The binder, an antibody Fv, covers a patch of strands, loops and helix edges on a HicA family toxin from a Chloroflexota bacterium's type II toxin-antitoxin system.

Target: MDQPIRYRALLELVPHYGVFEDPRRGKGSERLWIRQLPDGSKRSIPVTCHHTGDVVGVGLVKAIRRRLLLTEKDGVPDEEFYARK

Starting design: VH: EVQLVESGGGVVQPGRSLRLSCAASGFTFSDSVMHWVRQAPGKGLEWVAVIMSENNQQYYADSVKGRFTISRDNSKSTLYLQMNNLRAEDTAVYYCARLGRRRRRRRRRRRGTGLYWGQGTLVTVSS VL: QSVLTQPPSVSAAPGQKVTISCSGSSSRMRLYLISWYQQLPGTAPKLLIYDNSKRASGIPDRFSGSKSGTSATLGITGLQTGDEADYYCGTIDYVTQKYVFGGGTKLTVL

Here is the predicted structure of the unmutated complex.
């Protein structure tokens, strides 16, 4: 049950899971997001948004959660994920 | 040979501060996720804090949050625990621990591994 | 909140087999990987088992681990008096990013 979310809200939410933006790649509308997993390994995904007020669509939220291992299958229920906004 | 050697323990009065150090060798320290774990006399293991290797993100047990700070100096291969406003219940042996590294597994969805421990350093908080 | 529950003590005679349980309080813990630690009297903990069932380097195969659902088990066969120790299970909570230990189990070899 993924849902659209404002980019600003998503940016405030994801640090709880160890997600951060790669400072080397913060140019233009594309940003590289990195999550260091609790086991020390890392995952990344390019995220394209133009403005903090933009709505991140369900497809992109789903891709972010899948790539960064933040889905229900990974142990992060939808209710908990979206409650942190 | 992998080694973790804690130091800086001692006897201090309540309300005072101590800084613990953990000298690491035999592995790539800058890539390692590092923990502090403590054990009060006659009690079980209590996790205290972790510092991640990417972006130095830190997480704390509720019992120490706001009083303790975990940090690292990668140039010296040293982990630190700054302990402020010490209380009697902080009396424990403090262990430095390294989260073990695994072979790269691109398809793994869950990750876990075990902790490798130093010898510990005793902190006694007493009037 | 995630909690790992262990029996406070177990005992068996030399040469026998014993198991030590570790039960998770949260359903999401069925997805997490369990480690086991041995703490001999007066010493630091030592990693025995990681990732539910993998033995750490130098650990003899009479130590084994398994997991089903939210419950994990450490098995020790051919008990020796030198196995008298406290045993802890532990896991990483992938939601909170915190490490969680069980309360520990004292093994007595009679």

Residues marked heavy or light are the binder's, numbered sequentially along each chain; all others are the target's. Each variant is compared with the parent, the best design so far. All structures and effects here are computed predictions, plausible but untested.

## Heavy Val33→Tyr

Heavy Val33, in CDR-H1, only grazes Gln36 and Gly40. Replacing it with tyrosine seems, in the model, to hurt binding. The variant has no reliable pose, perhaps because the ring needs more room than this spot offers.

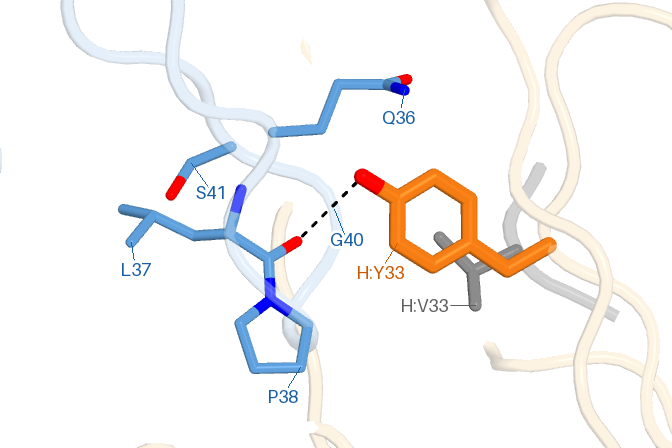
Heavy Val33→Tyr near Gln36 and Gly40, with the old side chain gray, the new one orange and target residues blue. Each close-up shows one of several predicted models, with close polar atoms joined by dashes; the text counts only contacts that most of the models share.

## Heavy Ser53→Gly

Heavy Ser53, in CDR-H2, hydrogen-bonds to Gln36 through both backbone and side chain. For glycine, the predicted call is unfavorable. No dependable pose emerges; losing the hydroxyl and loosening the backbone may both contribute.

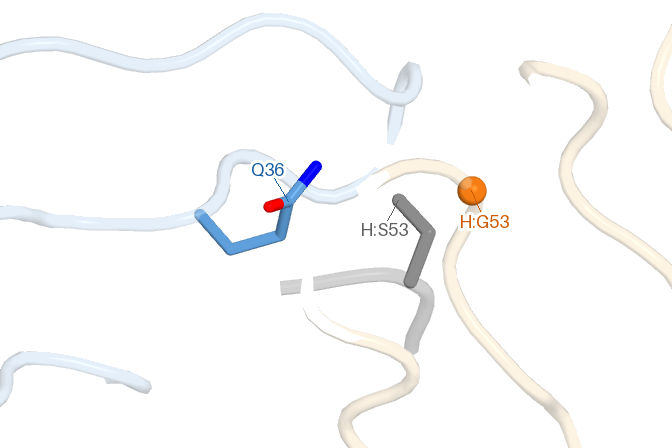
Heavy Ser53→Gly beside Gln36.

## Light Tyr94→Trp

Light Tyr94, in CDR-L3, rests on Pro38. Tryptophan leaves predicted binding about where it was, and the parent stays. It lies along Leu37, Pro38 and Asp39, with a backbone hydrogen bond to Arg35, but the broader contact brings no evident gain.

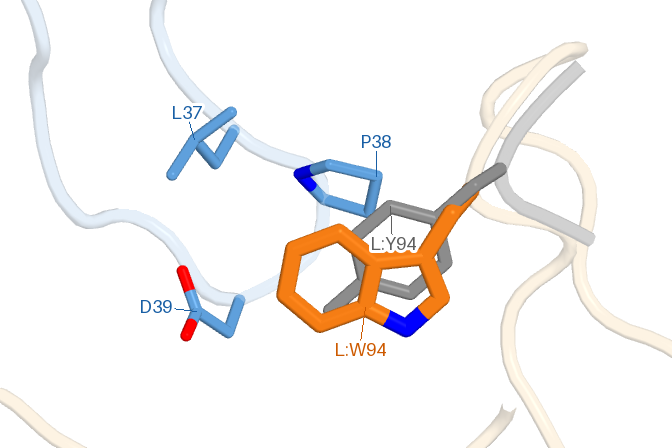
Light Tyr94→Trp with Leu37, Pro38 and Asp39.

## Heavy Met52→Leu

Heavy Met52, in CDR-H2, sits against Gln36. Leucine appears to help modelled binding, and this variant becomes the parent. The Gln36 contact persists, while heavy Arg110 gains a hydrogen bond to the Asp74 backbone and heavy Arg111 reaches Asp39 and Ser41. The less flexible, branched side chain may seat the binder better.

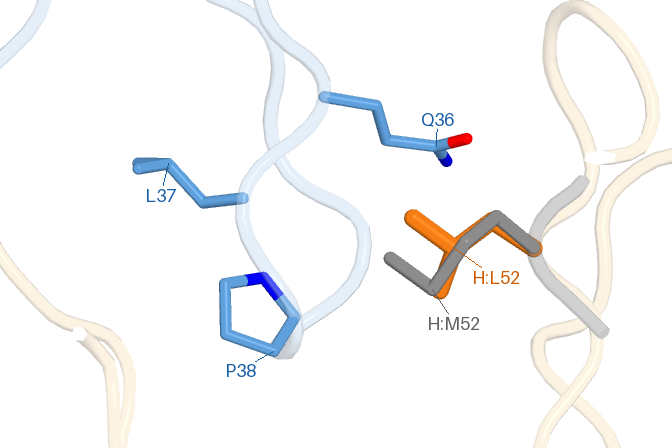
Heavy Met52→Leu with Gln36, Leu37 and Pro38.

## Light Gln97→Leu

In the current parent, light Gln97 of CDR-L3 touches Tyr17 and Pro38. The computed verdict on leucine is unfavorable. It keeps only Pro38, and although heavy Tyr59 gains a hydrogen bond to the Gly18 backbone, packing on Lys42 and Ser41 is lost. A polar amide probably suits this position better.

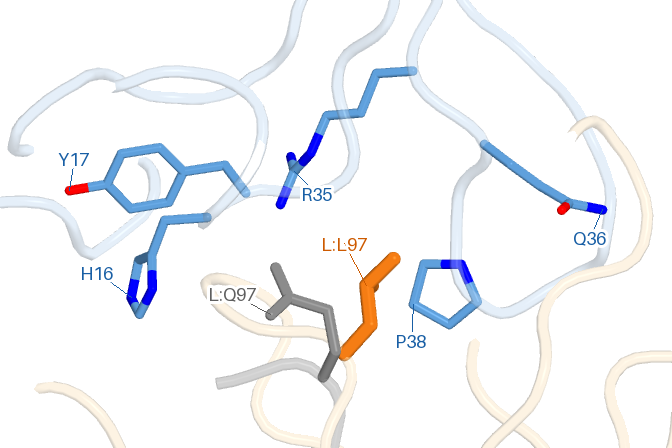
Light Gln97→Leu near Tyr17, Gln36 and Pro38.

## Heavy Tyr59→Thr

Heavy Tyr59, in CDR-H2, brushes Tyr17 and Gly18. Placed in the parent, threonine shifts predicted binding unfavorably. It makes no lasting contact, suggesting that the ring's reach, or its support of neighboring residues, is useful.

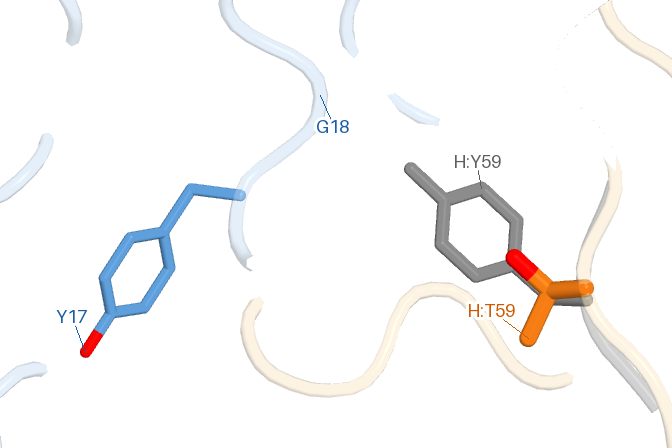
Heavy Tyr59→Thr with Tyr17 and Gly18.

## Heavy Arg110→Lys

Heavy Arg110, in CDR-H3, hydrogen-bonds to the Asp74 backbone. Lysine seems to weaken predicted binding. It finds no stable partner, and heavy Arg111 lets go of Asp39 and Ser41. Since the charge is unchanged, arginine's longer reach and multiple hydrogen-bond donors likely matter.

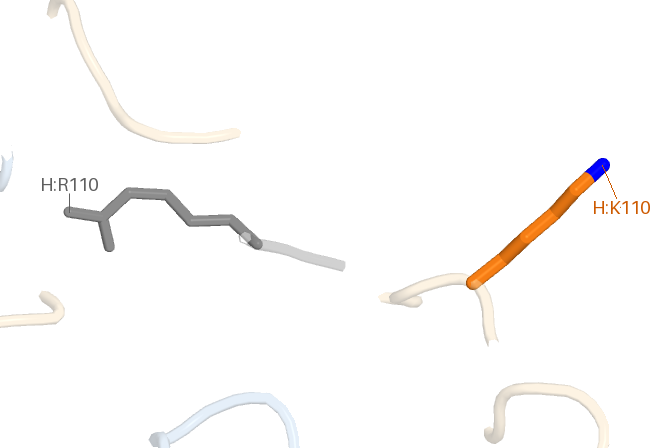
Heavy Arg110→Lys, with the old binder overlaid on the new pose and no target residue in range.

## Heavy Asn55→Gly

Heavy Asn55, in CDR-H2, leans on Phe20. For glycine, the predicted call is strongly unfavorable. The complex cannot be placed with confidence, possibly because the loop loses its rest on the aromatic ring and grows more flexible.

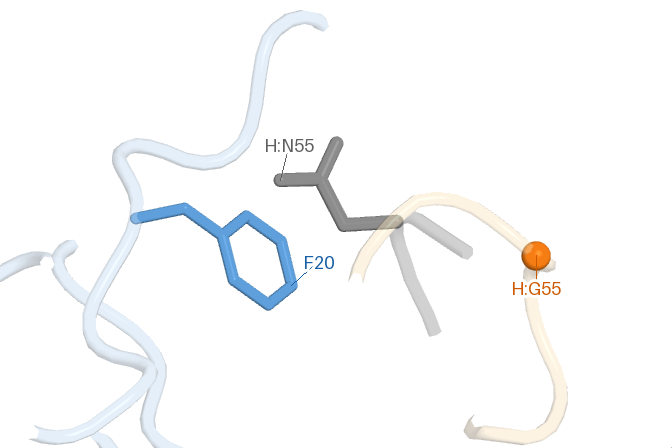
Heavy Asn55→Gly near Phe20, with the variant overlaid on the earlier pose.

## Heavy Ser53→Thr

Heavy Ser53 still makes its backbone and side-chain hydrogen bonds to Gln36. Threonine shifts computed binding favorably and is carried forward. Both bonds survive, though heavy Arg111 leaves Ser41. The added methyl may restrain the loop while preserving the hydroxyl that glycine lacks.

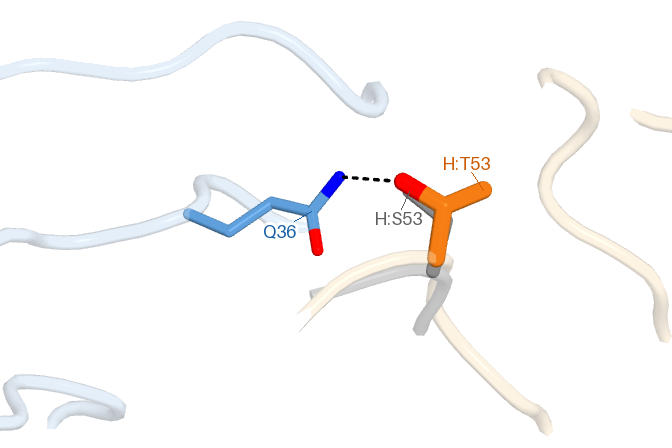
Heavy Ser53→Thr beside Gln36.

## Heavy Gly112→Asn

Heavy Gly112, in CDR-H3, has no consistent target contact. Asparagine seems not to matter for predicted binding and is not kept. It also stays clear of the target. New contacts from heavy Arg111 to Asp39 and light Arg28 to Glu80 yield no apparent benefit.

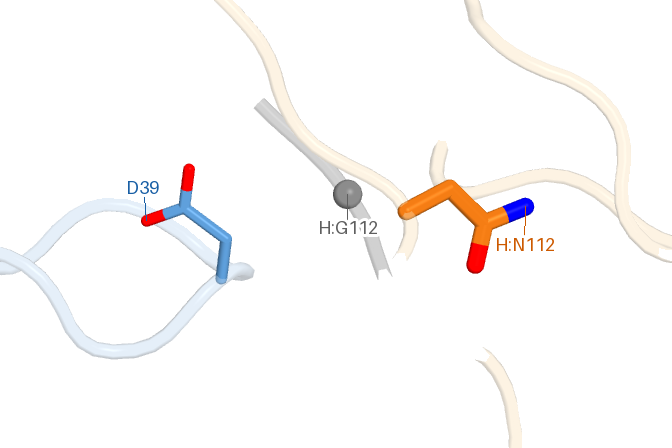
Heavy Gly112→Asn with Asp39.

## Light Ile92→Phe

Light Ile92, in CDR-L3, fits against Pro38 and Asp39. The model's verdict on phenylalanine is strongly unfavorable. The ring touches the same residues, but light Gln97 loses Pro38. Crowding around this target loop is plausible, though the contacts hardly explain so large a drop.

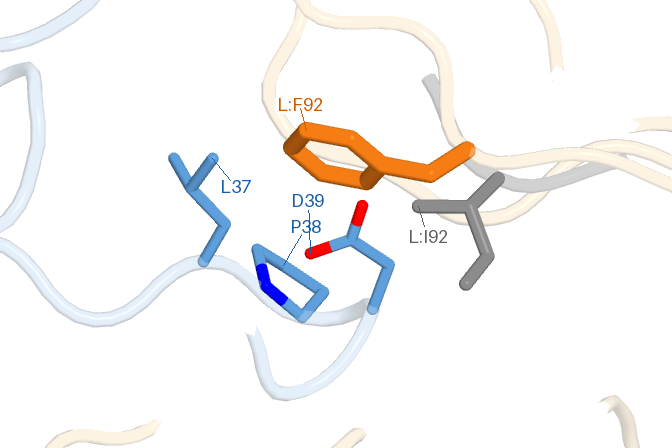
Light Ile92→Phe with Leu37, Pro38 and Asp39.

## Heavy Thr53→Arg

Heavy Thr53 holds Gln36 by backbone and side-chain hydrogen bonds. Arginine shifts predicted binding sharply for the worse. No trustworthy pose results. Taken with glycine, serine and threonine, this suggests a site suited to a small hydroxyl side chain.

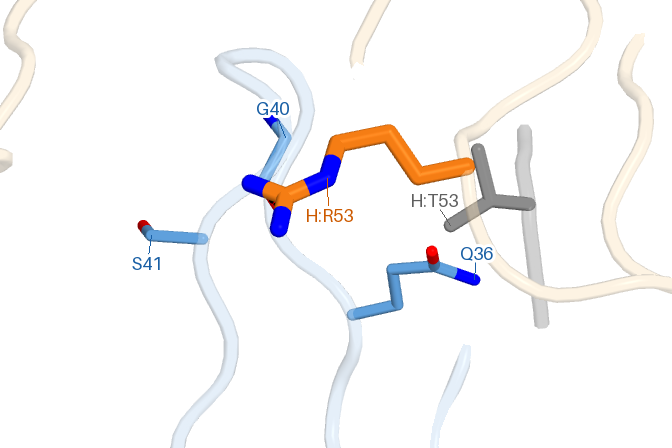
Heavy Thr53→Arg near Gln36, Gly40 and Ser41.

## Light Tyr94→Phe

Light Tyr94 now lies along Leu37, Pro38 and Asp39, hydrogen-bonding to Asp39 and, through its backbone, to Arg35. Phenylalanine appears to hurt modelled binding. It keeps the other contacts but loses Asp39, as does light Ile92, and heavy Gln57 leaves Gly18. Tyrosine's hydroxyl, or tryptophan's larger ring, may provide reach that phenylalanine lacks.

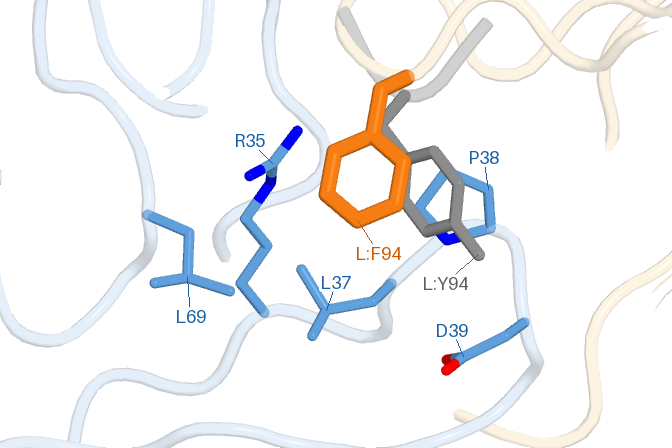
Light Tyr94→Phe with Arg35, Leu37, Pro38 and Asp39.

## Heavy Asn55→Gly with heavy Thr53

Heavy Asn55 still rests on Phe20 in this parent. The predicted call on glycine is again strongly unfavorable. It makes no persistent contact, heavy Glu54 slips off Phe20, and heavy Thr53 and heavy Glu54 lose their backbone bonds to Gln36. New bonds to Gly18 and Glu80 do not compensate, so the asparagine probably helps shape the whole loop.

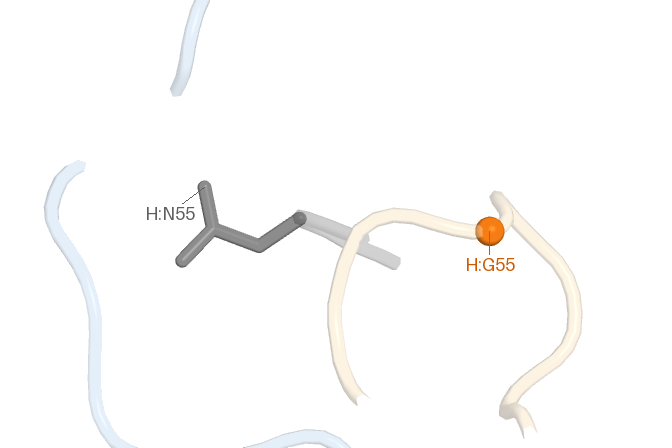
Heavy Asn55→Gly, with the old binder overlaid on the new pose and no target residue in range.

## Light Tyr94→Arg

Light Tyr94 spans Leu37 to Asp39 and hydrogen-bonds to Arg35 and Asp39. Placed in the parent, arginine moves computed binding unfavorably. Only the Arg35 bond and Pro38 contact remain, and light Ile92 loses Asp39. No salt bridge forms with that aspartate; a broad aromatic face seems to fit better than a flexible cation.

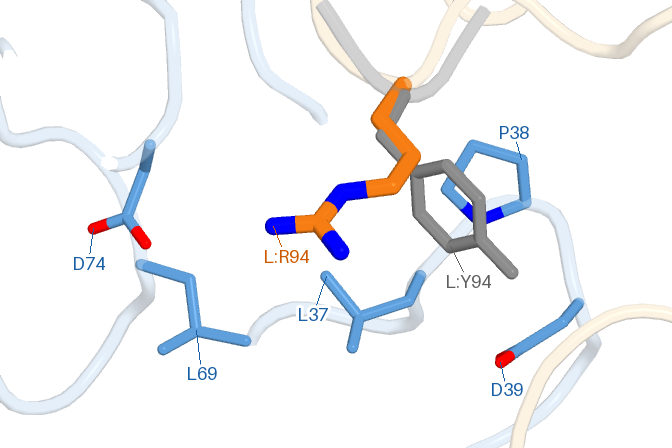
Light Tyr94→Arg near Leu37, Pro38, Asp39 and Asp74.

## Heavy Leu99→Pro

Heavy Leu99, at the base of CDR-H3, contacts Asp39. Proline seems to help predicted binding, and this variant becomes the parent. It keeps Asp39, heavy Val33 settles on Gly40, and heavy His35 and heavy Gln57 hydrogen-bond to the backbones of Pro38 and Gly18, respectively. Light Tyr94 gives up its packing on Pro38 and Asp39. The compact, rigid ring may let the target loop nestle closer to the heavy chain.

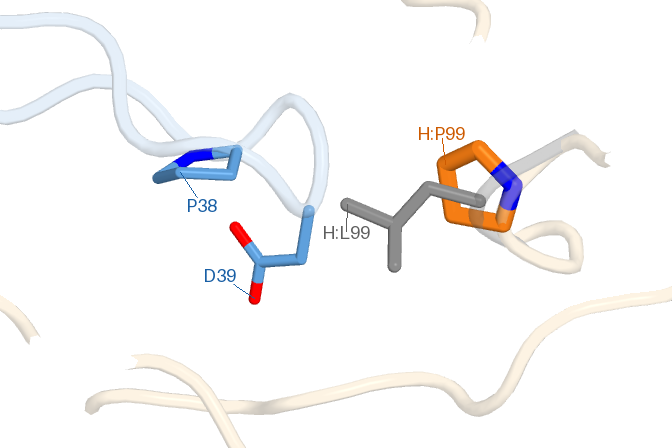
Heavy Leu99→Pro with Pro38 and Asp39, the old binder overlaid on the new pose.

## Heavy Arg111→Gly

Heavy Arg111, in CDR-H3, now just skims Asp39. The predicted call on glycine is neutral, and the parent stays. The contact remains marginal, so this side chain probably contributes little.

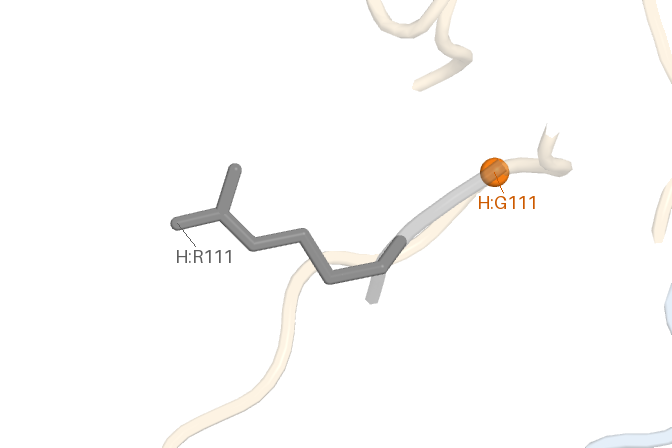
Heavy Arg111→Gly, with the old binder overlaid on the new pose and no target residue in range.

## What the target wants

The best design carries heavy Met52→Leu, heavy Ser53→Thr and heavy Leu99→Pro. It is predicted to bind far better than the starting design, with a confidently modelled interface.

Final design: VH: EVQLVESGGGVVQPGRSLRLSCAASGFTFSDSVMHWVRQAPGKGLEWVAVILTENNQQYYADSVKGRFTISRDNSKSTLYLQMNNLRAEDTAVYYCARPGRRRRRRRRRRRGTGLYWGQGTLVTVSS VL: QSVLTQPPSVSAAPGQKVTISCSGSSSRMRLYLISWYQQLPGTAPKLLIYDNSKRASGIPDRFSGSKSGTSATLGITGLQTGDEADYYCGTIDYVTQKYVFGGGTKLTVL

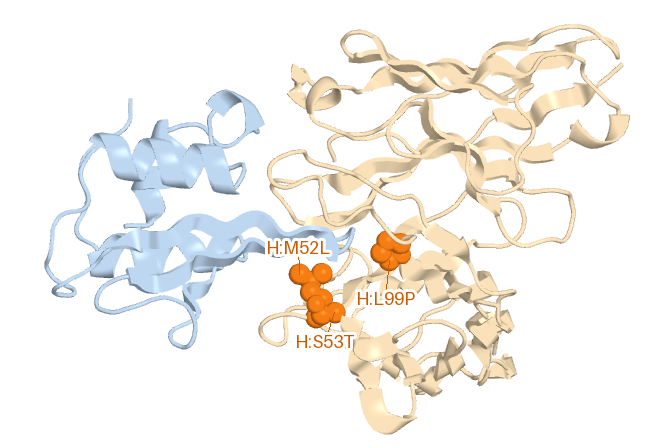
The final complex, with the target pale blue, the binder pale orange and side chains that differ from the start as orange spheres.

The predictions favor a well-ordered CDR-H2 against the strand residues Gln36 and Phe20. That means leucine at heavy 52, a small hydroxyl side chain at heavy 53, preferably threonine, and asparagine retained at heavy 55. Heavy Glu54, never varied, adds a backbone bond to Gln36 and a salt bridge to Lys42.

Around the loop from Pro38 to Gly40, they favor compact side chains: heavy Val33, heavy Pro99 and light Ile92, with heavy His35 bonding to the target backbone. Nearby, they prefer tyrosine or tryptophan at light 94, polar glutamine at light 97 and tyrosine at heavy 59. Heavy 110 is best left as arginine, which ends in a salt bridge with Asp74, while heavy 111 and 112 tolerate the substitutions tried.

The predictions argue most strongly against glycine at heavy 55, arginine at heavy 53 and phenylalanine at light 92. They also disfavor glycine at heavy 53 and tyrosine at heavy 33. Overall, they reward small substitutions that keep existing contacts and plausibly stiffen the loops, and give no reward for added bulk.